Side-chain changes in a minibinder against a Bradyrhizobium histidine kinase

The target is a histidine kinase from Bradyrhizobium, or possibly one domain of it: MPSSIESIVSAYVRLRNRRALEDMQDLRRQLLGNLQSTSSIDPRMALDIVREDLQVIEDGLEQLQPPPGTLPENEWR

The starting minibinder is: LSESARLLYKNGLQIALSGLKQDKSEVELEIAIAAVEHGASEAYKILMHQGDTKAAEKVKKAAEELVKEMEEAESIDDAIKLIEEMLKLLD

Computed backbone of the complex, before any changes:
């Protein structure tokens, strides 16, 4: 089962679009809260799906921050 | 639709809409289509898990039709309207 969330995150990382990833993260966190407060009969599968997607989004946001001491944005003209 | 499935599909539509409103470009349209498909895939899985195969098929077909309309839209503004109309149906 391929996950299209990884493709979406990869696209935004490639575009360096931090705002889009932050918006996705906010929407997914909101979804998580809504699922926990719903009277759904069995929310566990939905919660697992959302938590996995949040990890993918968080990893994408980390890719947009340079690691301490390795990166270089001091060469741009 | 079950509440969980509705929320999952709605979330995919919201992600698509957020991207298109931020940047009305063909690249964002491609990403928006992927977001619609992802939300629909999540809703499909939940409905199948719950045993509601007819609702699962309806979500799949609705998303396929929306994607086709988004791909054929004359403008990004039209694609945005299509997503907004689908969101109203989910309320």
């Amino acid at each position: 089962m391929p996950s299209s969330i990884e493709s979406i995150v990869s696209a935004y990382v490639r575009l360096r679009n931090r705002r889009a990833l932050e918006d996705m993260q906010d929407l997914r966190r909101q979804l998580l809260g809504n699922l926990q407060s719903t009277s759904s009969i069995d929310p566990r599968m939905a919660l697992d799906i959302v938590r996995e997607d949040l990890q993918v989004i968080e990893d994408g946001l980390e890719q947009l921050q340079p690691p301490p001491g390795t990166l270089p944005e001091n060469e741009w003209r | 639709l079950s509440e969980s499935a509705r929320l999952l599909y709605k979330n995919g539509l919201q992600i698509a809409l957020s991207g298109l409103k931020q940047d009305k470009s063909e690249v964002e349209l491609e990403i928006a289509i992927a977001a619609v498909e992802h939300g629909a895939s999540e809703a499909y899985k939940i409905l199948m898990h719950q045993g509601d195969t007819k609702a699962a098929e309806k979500v799949k077909k609705a998303a396929e039709e929306l994607v086709k309309e988004m791909e054929e839209a004359e403008s990004i503004d039209d694609a945005i309207k299509l997503i907004e109309e689908m969101l109203k149906l989910l309320d």

All structures and effects described here come from computation, and none has been measured in an experiment.

The first mutant changes binder Leu7 to Glu and Ala35 to Gln. Leu7 rests against target Asn34 and Leu35, while Ala35 just reaches target Ile8. Predicted binding is about the same as for the starting design, so neither change is kept. Gln35 fits more closely against Ile8, but Glu7 gives up leucine's packing, and the effects may cancel.

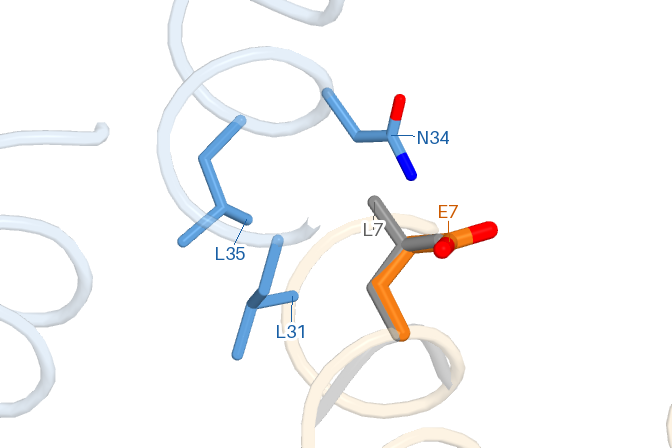
Leu7 to Glu, with the old side chain in gray, the new in orange, and target Leu31, Asn34 and Leu35 in blue. Only one of the repeated predictions is pictured each time, with dashes for its possible hydrogen bonds; a bond that most other predictions lack is treated as absent in the text.

Next come Glu3 to Ile and Glu42 to Asp. Glu3 grazes target Thr38; Glu42 forms a salt bridge with target Arg28, touches Ile49 and lies near the like-charged Asp53. The mutant scores level with the start. Ile3 stays peripheral, and Asp42 keeps both the attraction and the repulsion, so shortening the acid seems to resolve little.

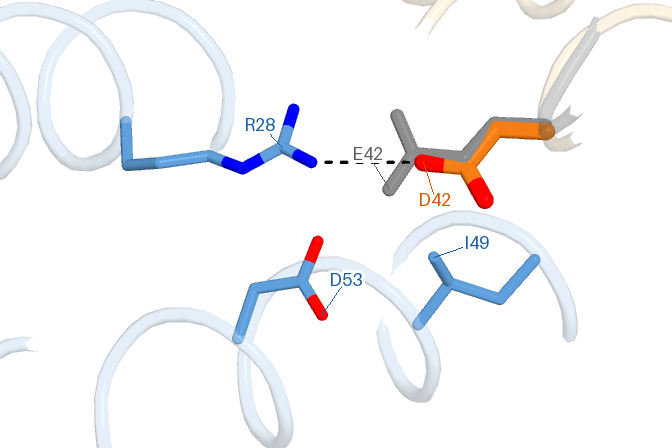
Glu42 to Asp beside target Arg28, Ile49 and Asp53.

His38 to Tyr is paired with Lys45 to Tyr. His38 lies against target Ser4 and Ile5 and hydrogen-bonds to Arg28 and Asp53; Lys45 brushes target Met45. No real difference is predicted. Tyr38 keeps the Asp53 bond but loses the one to Arg28, perhaps offsetting Tyr45's new packing against target Met45 and Ile49.

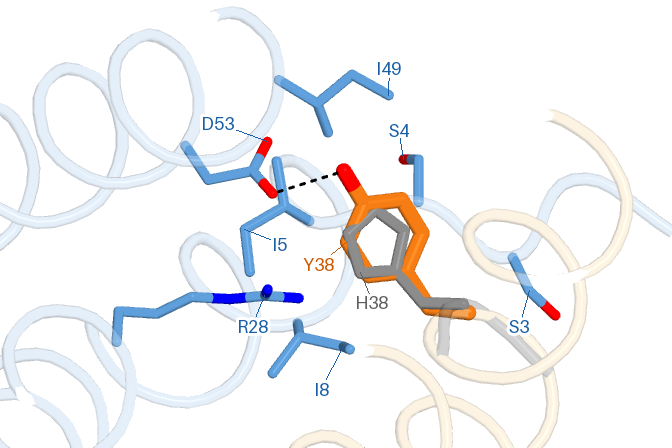
His38 to Tyr among target Ser4, Ile5, Arg28 and Asp53.

Ser4 to Gln and Glu28 to Gln replace residues that hydrogen-bond to target Ser40 and Tyr12, respectively. This mutant is predicted to bind better, and both changes are carried forward. Gln4 reaches target Leu35 and Pro43 and hydrogen-bonds to Ser39 and the backbone of Ile41 and Asp42, while Gln28 keeps glutamate's contacts. The longer amide's hold on this target loop is a plausible cause, though neither change is tested alone.

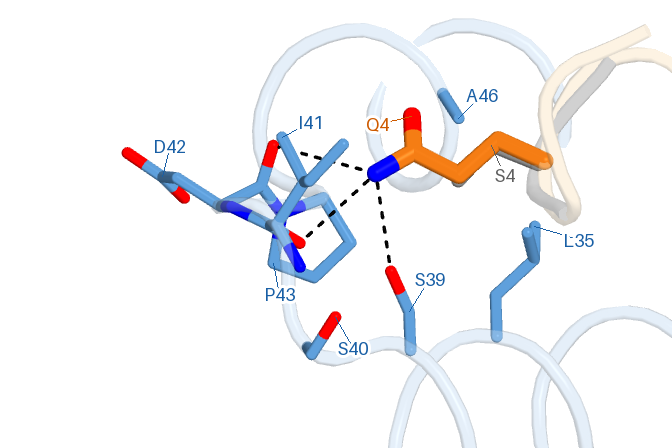
Ser4 to Gln beside target Leu35 and the loop from Ser39 to Pro43.

The next mutant has Gln22 to Arg and Lys68 to Arg. Gln22 hydrogen-bonds to target Asn17, and Lys68 has no lasting target contact. It scores alongside the best design so far, which stays unchanged. Arg22 forms a salt bridge with target Asp23 but lies against the positive Arg19, so attraction and repulsion may balance.

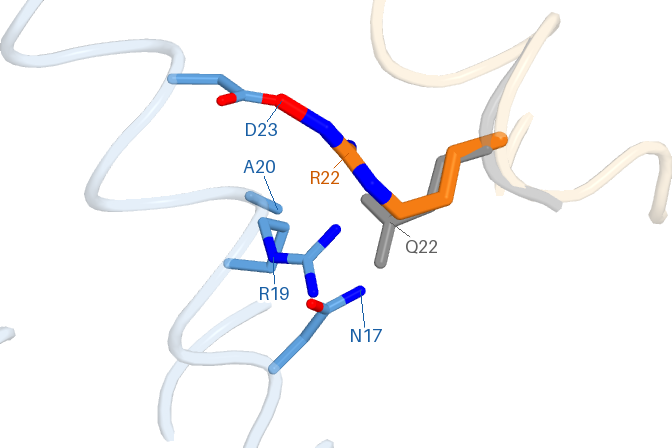
Gln22 to Arg near target Asn17, Arg19 and Asp23.

Gln4 to Met replaces the loop-binding amide, and Ile15 to Met alters a residue resting on target Met24 and Leu27. Predicted binding holds steady. Met15 keeps the same partners, while Met4 loses the hydrogen bonds but lies against target Leu35, Ser40 and Pro43. Nonpolar contact may be able to substitute for those bonds.

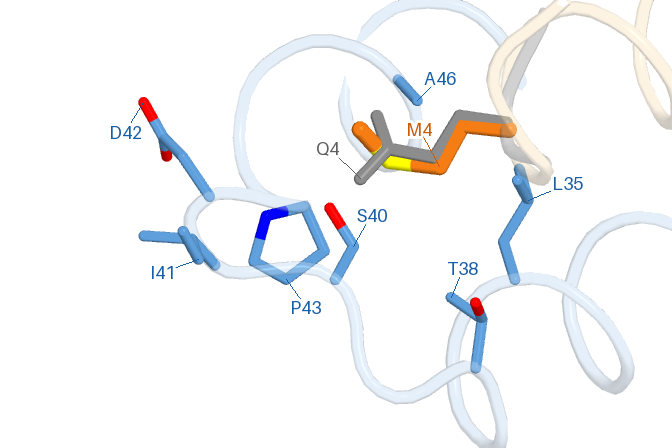
Gln4 to Met beside target Leu35, Ser40 and Pro43.

Ala35 to Ile comes with Glu42 to Gln. Ala35 only skims target Ile8, and Glu42 sits by target Arg28 and Asp53. The result is a predicted gain, and both changes stay. Ile35 fills space against target Ile8 and Tyr12; neutral Gln42 hydrogen-bonds to both Arg28 and Asp53. Added hydrophobic contact, relief of charge repulsion or both could explain the gain, which comes despite binder Asn11 losing its bond to Arg28.

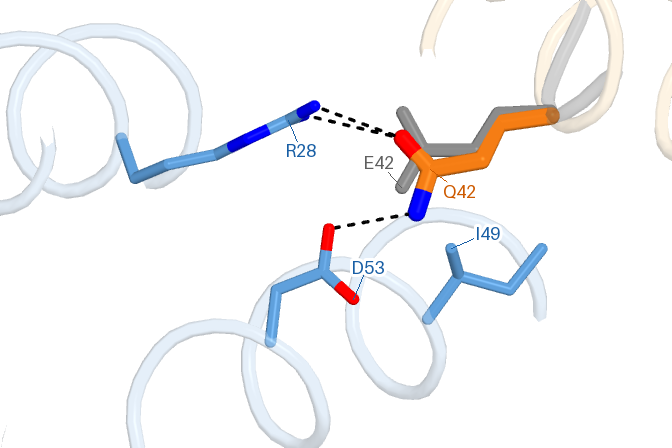
Glu42 to Gln beside target Arg28, Ile49 and Asp53.

Gln14 to Arg and Ile46 to Met follow. Gln14 lightly touches target Leu27, and Ile46 sits against target Met45, Ala46 and Ile49. The pair is predicted to be neutral. Arg14 leans more firmly on Leu27 while Met46 loses Ile49, which may be an even trade.

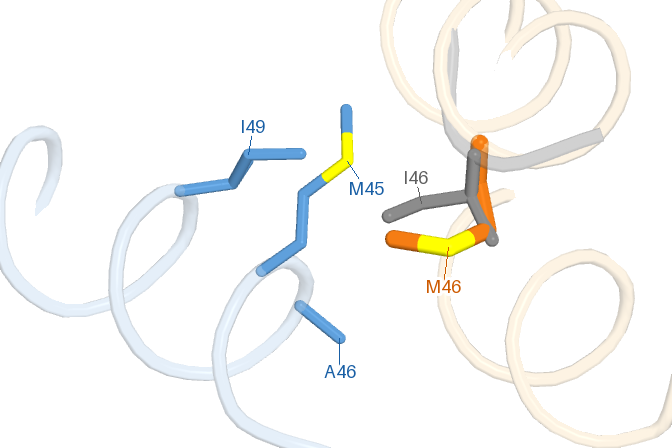
Ile46 to Met near target Met45, Ala46 and Ile49.

Another mutant combines Gln4 to Leu, at the target loop, with Ile31 to Leu, where isoleucine meets target Ala11 and Tyr12. It scores about the same as the best design so far. Leu31 keeps those partners, and Leu4 packs much as methionine does, again suggesting that position 4 can do without side-chain hydrogen bonds.

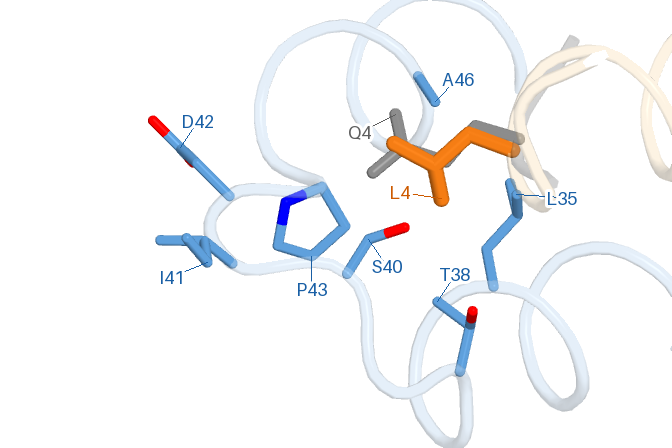
Gln4 to Leu beside target Leu35, Ser40 and Pro43.

Leu8 to Tyr is tried with Ile35 to Ala. Leu8 makes glancing contact with target Arg28, Leu31, Ala46 and Val50, and Ile35 covers target Ile8 and Tyr12. The predicted loss is large. Tyr8 gains packing and bonds to the backbone of target Ala46 and Val50, but Ala35 scarcely reaches Ile8, and binder Gln4 loses its backbone bonds and its contact with target Pro43. The bulky ring may disturb the fit while alanine leaves a gap, but their shares cannot be separated.

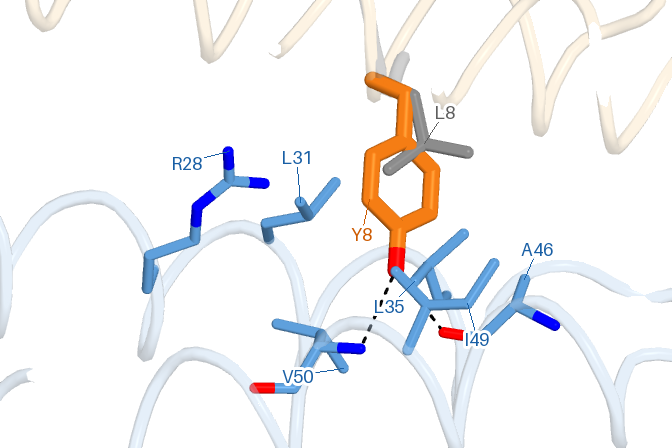
Leu8 to Tyr among target Leu31, Leu35, Ala46, Ile49 and Val50.

Lys45 to Arg and Ile46 to Val alter neighbors: Lys45 skims target Met45, and Ile46 spans target Met45, Ala46 and Ile49. The prediction hardly moves. Val46 retains only Ala46, but Arg45 now lies against Ile49 and may compensate.

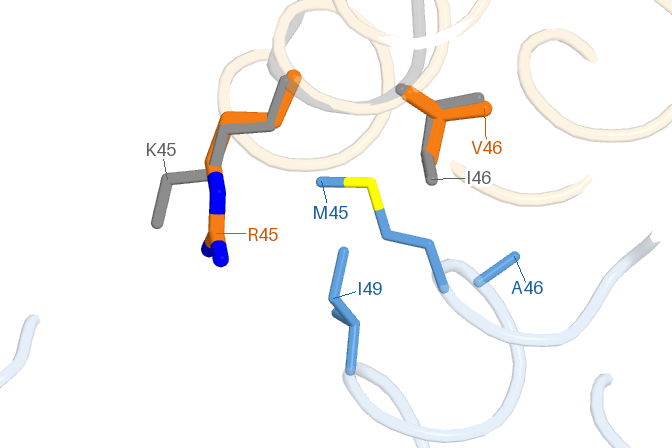
Lys45 to Arg and Ile46 to Val facing target Met45, Ala46 and Ile49.

Glu3 to Phe and Ala34 to Ser replace residues that graze target Thr38 and rest on target Ile8, respectively. Neither gain nor loss is predicted. Phe3 settles against Thr38, apparently to little benefit, and Ser34 seems small enough to fit against Ile8 as alanine does.

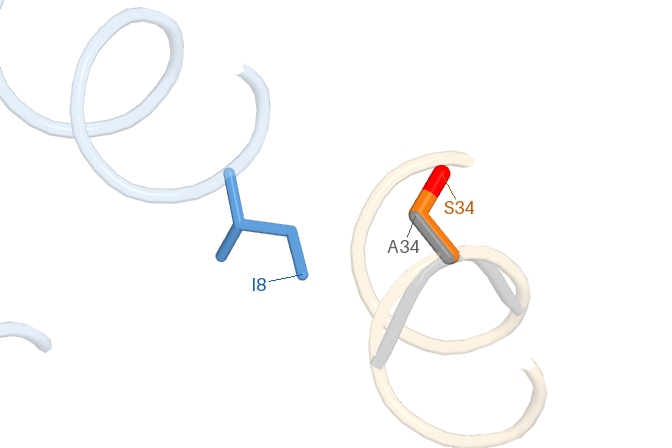
Ala34 to Ser beside target Ile8.

Glu3 to Arg, again by target Thr38, is combined with Asn11 to Pro. Asn11 hydrogen-bonds to the backbone of target Leu27 and touches Leu31. Together they are predicted to impair binding. Arg3 finds no stable partner, Pro11 keeps only Leu31, and binder Gln4 loses target Leu35 and its bonds to the loop backbone. Proline cannot donate a hydrogen bond and may distort the binder's first helix, making it the likelier cause.

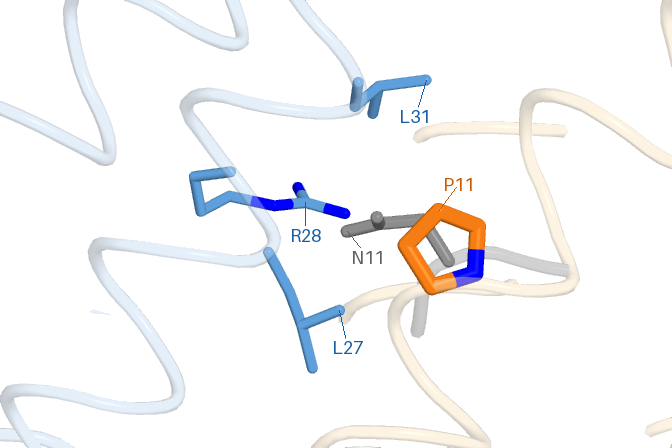
Asn11 to Pro near target Leu27, Arg28 and Leu31.

Gln22 to Thr accompanies His49 to Arg. In the best design so far, Gln22 touches target Arg19 and hydrogen-bonds to Asp23, while His49 rests on target Met45. The mutant scores on a par with that design. Arg49 keeps Met45 and Thr22 loses steady contact, suggesting that position 22 contributes little.

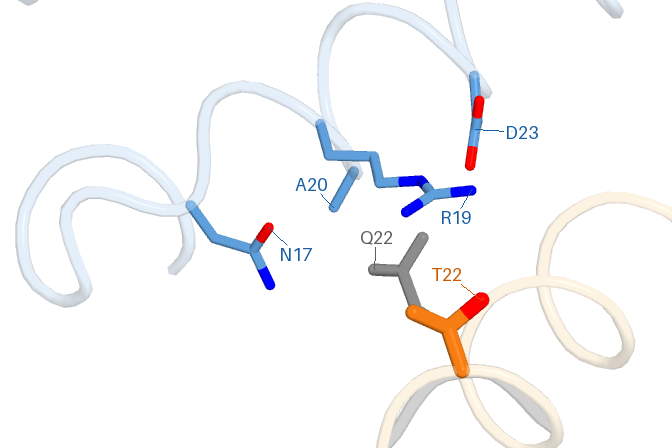
Gln22 to Thr near target Asn17, Arg19 and Asp23.

Tyr9 to Leu is then paired with Gln22 to Arg. Tyr9 has no persistent target contact, and Gln22 meets target Arg19 and Asp23. This mutant scores above the best design so far, and both changes are kept. Leu9 remains off the interface, while Arg22 again forms a salt bridge with Asp23 beside Arg19. The contacts do not explain the gain, since the earlier Arg22 mutant shows none. Leu9 may act indirectly, or arginine may suit the updated design better.

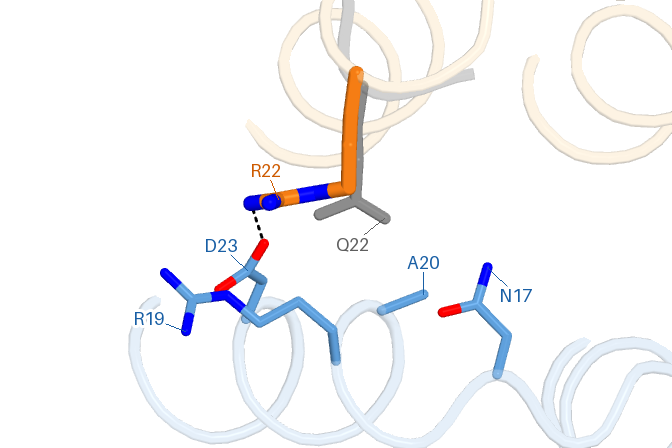
Gln22 to Arg beside target Arg19, Ala20 and Asp23.

Lys24 to Pro, in a binder loop without steady target contact, is combined with Ile46 to Val, where isoleucine spans target Met45, Ala46 and Ile49. Predicted binding is essentially unchanged, and neither is kept. Pro24 gains no partner and Val46 again touches only Ala46. With no Arg45 to compensate, isoleucine's extra reach appears dispensable.

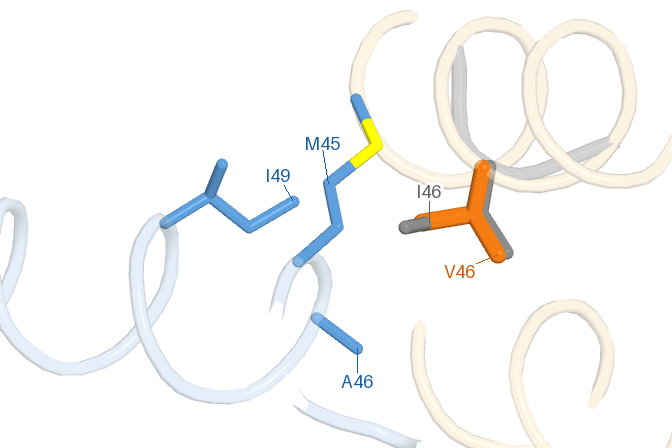
Ile46 to Val facing target Met45, Ala46 and Ile49.

The best design overall carries Ser4 to Gln, Tyr9 to Leu, Gln22 to Arg, Glu28 to Gln, Ala35 to Ile and Glu42 to Gln. It is predicted to bind far better than the start, with a confidently modelled interface.

Its sequence is: LSEQARLLLKNGLQIALSGLKRDKSEVQLEIAIAIVEHGASQAYKILMHQGDTKAAEKVKKAAEELVKEMEEAESIDDAIKLIEEMLKLLD

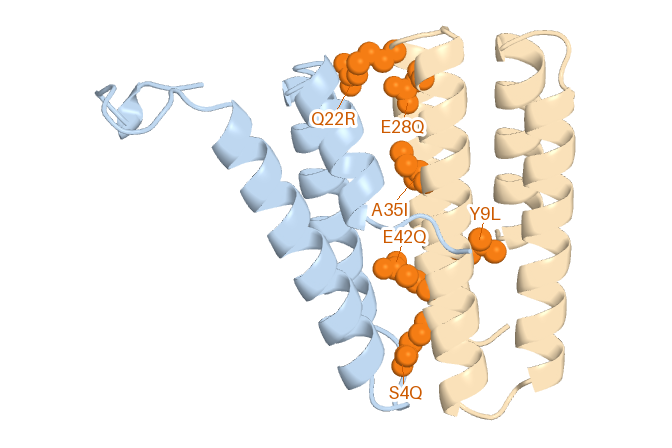
The final complex, with the target in pale blue, the binder in pale orange and the changed side chains as orange spheres.

The predictions favor a binder whose first two helices combine hydrophobic packing with well-placed neutral amides. On the first, position 4 suits a side chain long enough to reach target Leu35 and Pro43, with Gln, Met and Leu faring similarly. Binder Leu7, Leu8 and Ile15 meet target Leu35, Ile49 and the Met24 and Leu27 pair, respectively, while binder Asn11 bonds to the target backbone.

On the second helix, they favor nonpolar residues at binder positions 31 and 35 against target Ile8, Ala11 and Tyr12, with binder Gln28 bonding to Tyr12. The charged target pair Arg28 and Asp53 appears best served by hydrogen-bonding partners, such as His38 and a neutral Gln42 in the binder. Binder positions 22, 45, 46 and 49 seem tolerant. The predictions argue against proline within the first helix, and against a bulky ring at position 8 combined with alanine at 35. Because every mutant carries paired changes, these single-position preferences remain inferences.